Mutating a minibinder against a ferritin family protein

The target is a ferritin family protein from Betaproteobacteria.

Target sequence: MSEGSTQDQPINSLGVLLAHALAMETDAAERYGELADQMEMHRKADVAGIFRRLAKAEQKHLDELEEMCAEMDLPHIAPWDFKWGGESPEAIAVDRVSYQMSVKGAVLLALHHEKLAYGFYSHVANQTSDGEVRRLARQFADEELQHVAWLEEWRDKCGPDDEKPFDDPDPPLSQE

Starting binder: GLSPELERELDELKERFKGISPKMAELVEIFKELQEKGRKFSIYRVAVRIYEEGIMSKEEVDEVMRELDKIVRRARRAQ

All structures and effects on binding described here come from prediction, not from experiment.

Problem 1. Each step mutates the template, the best binder so far, which is initially the starting sequence. What does M65E+R73P, in helix 4, do?

Solution. Computed binding goes down sharply. In the template, M65 rests against target P79, and R73 hydrogen-bonds to the backbone of target L74. The mutant cannot be placed reliably. A charge beside a nonpolar ring and a helix-breaking proline are both plausible causes.

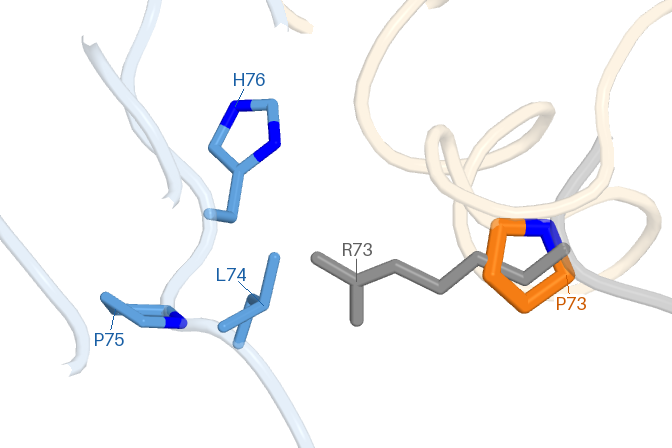
R73P near target L74, P75 and H76, with the old side chain gray, the new one orange and target residues blue. Only one of the repeated predictions is pictured each time, with dashes for its possible hydrogen bonds; a bond that most other predictions lack is treated as absent in the text.

Problem 2. How does F41R+D62G+R73M, spanning helices 3 and 4, fare?

Solution. It is predicted to diminish binding greatly, leaving no trustworthy pose. Binder F41 touched target T26, and binder D62 hydrogen-bonded to target H76 while lying against W80. Those side chains disappear together with R73, so no single loss can be blamed.

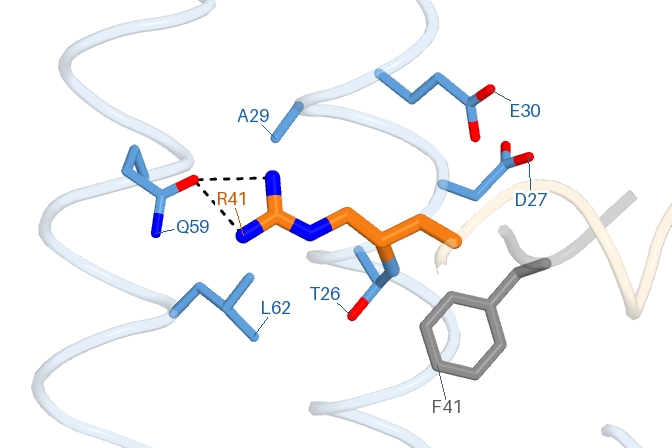
F41R near target T26, D27 and E30.

Problem 3. What follows from F41N+M65Q+D69G, in the same two helices?

Solution. Computed binding falls steeply, and the binder's placement is uncertain. Two hydrophobic side chains, which met target T26 and P79, turn polar, while glycine cannot make D69's hydrogen bond to target H76. Any of these could contribute.

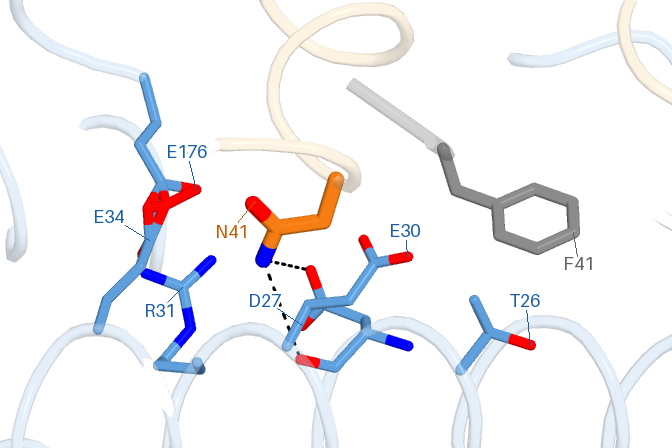
F41N near target T26, D27 and E30.

Problem 4. What is the effect of Y51F, in helix 3?

Solution. Computed binding goes down. Tyrosine lay against target W80, whereas phenylalanine makes no consistent target contact. The hydroxyl may have helped position the bulky ring.

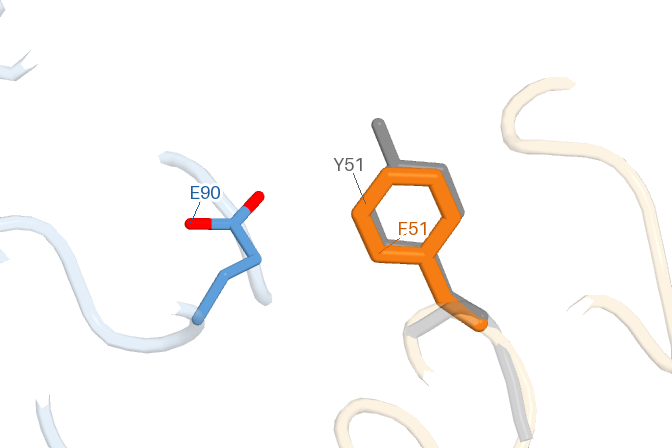
Y51F near target E90, with the old binder overlaid on the new pose.

Problem 5. What does M65E do by itself?

Solution. It is predicted to diminish binding severely, with no dependable pose. Methionine offers target P79 a flexible, nonpolar surface, while glutamate would probably have to shed water there without a compensating partner. This mutation could account for step 1 even without the proline.

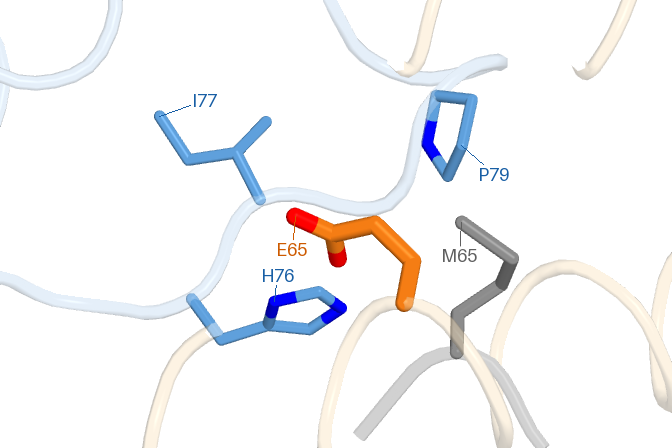
M65E near target H76, I77 and P79.

Problem 6. How does Y51A+R76I, in helices 3 and 4, compare with the template?

Solution. The pair is predicted to boost binding and becomes the template. Binder A51 still touches target W80, so that contact needs no aromatic ring. Binder I76 trades arginine's salt bridge with target E66 for nonpolar contact with E66 and A70, and binder R77 now reaches A70 too. A closer fit against this target helix may help, but the two mutations' contributions cannot be separated.

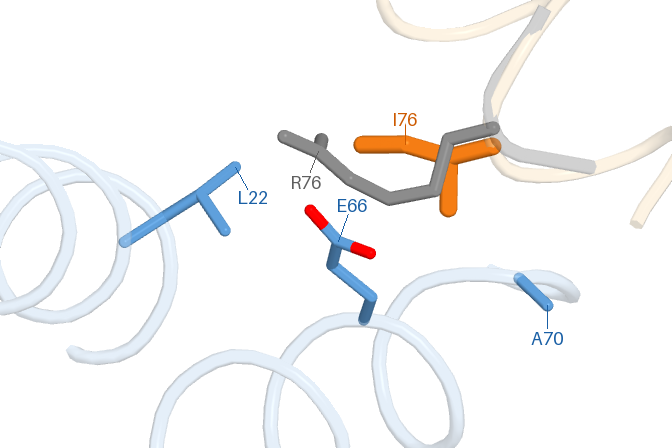
R76I near target L22, E66 and A70, with the old binder overlaid on the new pose.

Problem 7. What happens with D62V+R66L, a turn apart in helix 4?

Solution. Computed binding drops heavily, and no reliable complex emerges. Both original residues engaged target H76, D62 through a hydrogen bond, and D62 also touched target A78 and W80. Neither new side chain can hydrogen-bond, which suggests that the histidine prefers polar neighbours.

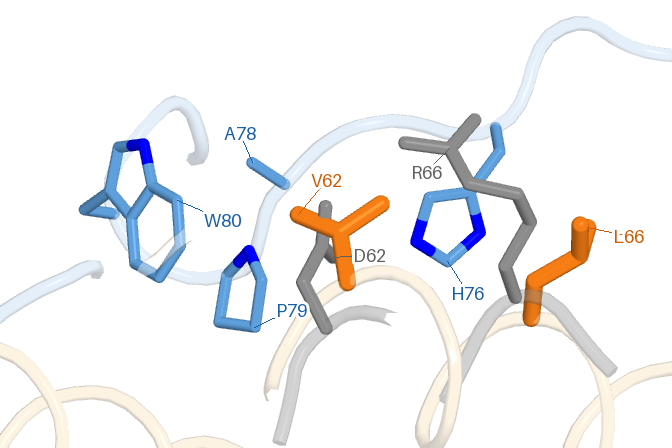
D62V+R66L near target H76, A78, P79 and W80.

Problem 8. What does K58D+R73K, also in helix 4, do?

Solution. The prediction is far weaker binding, without a credible pose. Binder K58 lay against target W80; aspartate is shorter and brings negative charge to an acidic target. Lysine at 73 keeps the charge but may not reproduce arginine's hydrogen bonds to the backbone of target L74 and P75. Either could be responsible.

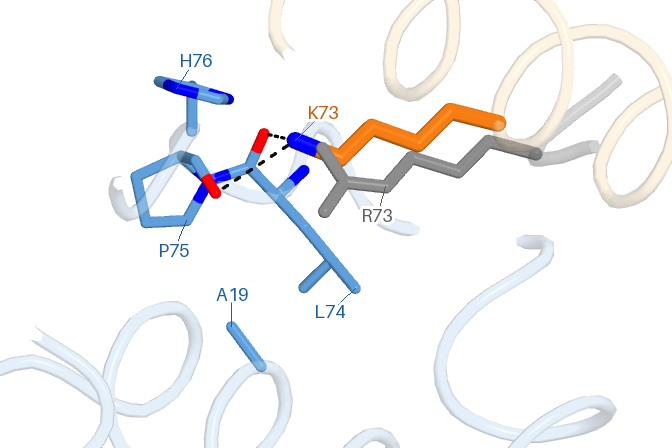
R73K near target L74, P75 and H76.

Problem 9. How does the helix 4 combination D62E+D69E+I76V fare?

Solution. It is predicted to diminish binding drastically, and the pose becomes unreliable. Both aspartates hydrogen-bonded to target H76, and an extra methylene could misplace their carboxylates. Valine also offers target E66 and A70 less surface than isoleucine. Similar chemistry evidently does not ensure a similar fit, though the cause is unresolved.

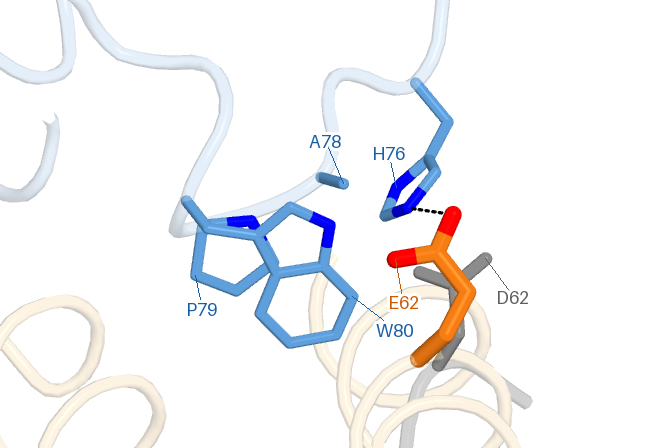
D62E near target H76, A78, P79 and W80.

Problem 10. What comes of R39K+V72A+R73E, in a loop and helix 4?

Solution. Computed binding goes far down, with no clear placement. Binder R39 formed a salt bridge with target E34, which lysine might preserve, and binder V72 had no regular target contact. Glutamate at 73 cannot donate arginine's hydrogen bonds to the target backbone, making it a reasonable but unproven suspect.

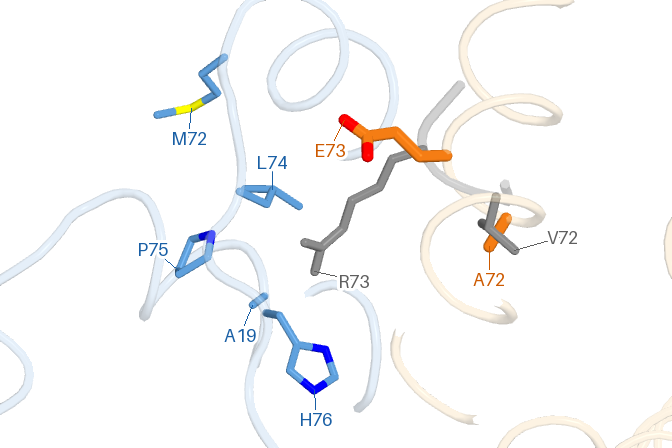
V72A+R73E near target M72, L74, P75 and H76.

Problem 11. What is the effect of R45Y, in helix 3?

Solution. Computed binding stays about level, so the template stands. Arginine formed a salt bridge with target D27 but sat near the like charge of target R31. Tyrosine has neither interaction and instead meets target E90 and A93. The gains and losses appear to cancel.

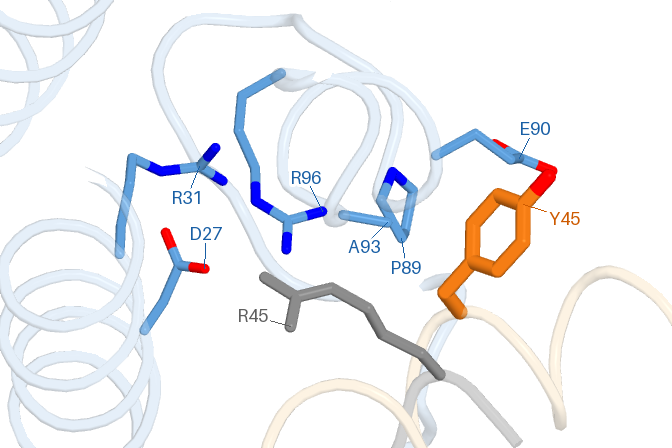
R45Y near target D27, R31, E90 and A93.

Problem 12. What does R73H, in helix 4, do?

Solution. Computed binding goes up, and H73 enters the template. Histidine keeps the contact with target L74 but loses the backbone hydrogen bonds to L74 and P75. A compact ring may suit this loop, though the contacts do not explain the gain. Arginine is therefore dispensable here, and the earlier substitutions at 73 all came with other mutations that could explain their outcomes.

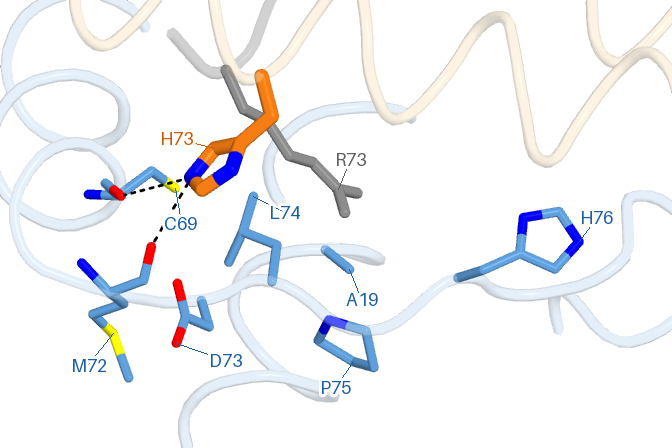
R73H near target C69, M72, D73 and L74.

Problem 13. How does G38A, in the loop before helix 3, fare?

Solution. Predicted binding is essentially unchanged, and the template is kept. Glycine and alanine both only graze target E30, so the added methyl seems to offer little. Binder F41 loses its contact with target T26 at no evident net cost.

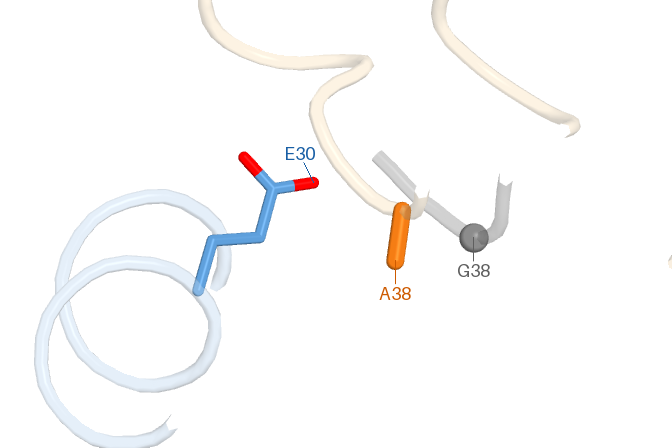
G38A near target E30.

Problem 14. What does G38A+K40A+R45Y, around the start of helix 3, do?

Solution. Together they are predicted to boost binding, and all three join the template. Binder A40 loses lysine's contact with target T26 but keeps the hydrogen bond to E30, which uses the binder's backbone. Binder A38 brushes target E30 and E34. Binder Y45 gives up arginine's contacts with target D27, A91 and I92, escapes R31, and just reaches A93. Binder F41 again leaves target T26.

G38A and R45Y were each neutral alone, which points to K40A or to a joint effect, perhaps a reseating of helix 3. K40A was never tried by itself.

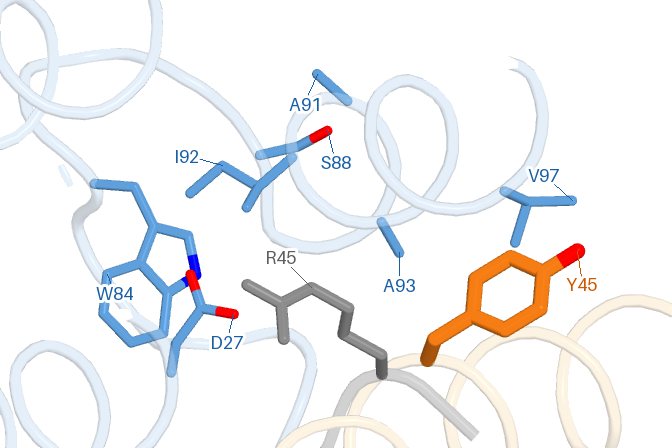
R45Y near target D27, A91, I92 and A93.

Problem 15. What follows from L27F+R39Q+M65L, in helix 2, a loop and helix 4?

Solution. Computed binding goes down a long way, and the template stays. Binder Q39 loses the salt bridge to target E34 and only skims E30 and E34. Binder L65 still meets target P79, but binder Y44 loses target A23 and binder A47 loses P79. Binder position 27 has no lasting target contact with either residue, so any effect there is probably indirect. The lost bridge and looser helix 3 contacts may both matter.

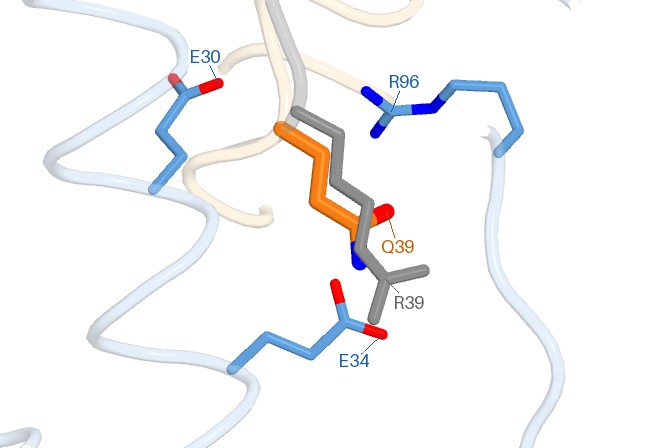
R39Q near target E30 and E34.

The best design comes from step 14 and carries G38A+K40A+R45Y+Y51A+R73H+R76I. It has a confidently modelled interface and far stronger predicted binding than the start.

Final binder: GLSPELERELDELKERFKGISPKMAELVEIFKELQEKARAFSIYYVAVRIAEEGIMSKEEVDEVMRELDKIVHRAIRAQ

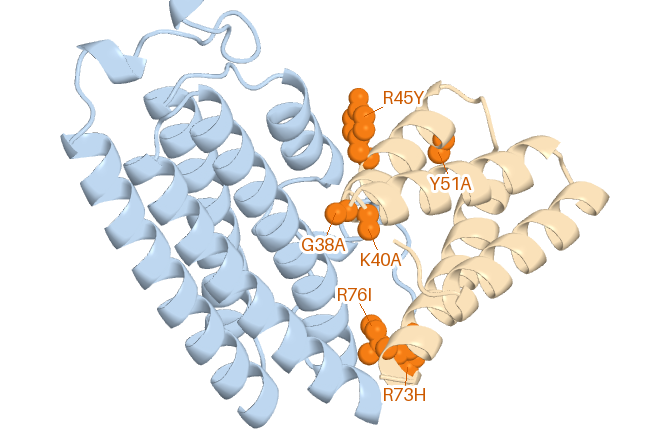
The final complex, with the target pale blue, the binder pale orange and side chains that differ from the start as orange spheres.

The predictions favor nonpolar cover for target P79, supplied by binder Y44, A47, V48 and M65, and contact with target W80 through A51, K58, V61 and D62. Target H76 appears to want short hydrogen-bonding partners, binder D62 and D69, with R66 alongside.

At the end of helix 4, they favor binder H73, which in the final model hydrogen-bonds to the backbone of target C69 and M72, and hydrophobic I76 against target L22, E66 and A70. Near the start of helix 3, the favored design has small A38 and A40, with aromatic F41 against target A23, D27, W84 and I92. Binder R39, R49 and R77 form salt bridges with target E34, E90 and D73, respectively, while position 45 tolerates arginine or tyrosine.

The clearest things to avoid are glutamate at binder position 65 and phenylalanine at 51, each predicted to diminish binding alone. Replacing binder R39, F41, K58, D62, R66 or D69 also looks risky, although that evidence comes only from combined mutations.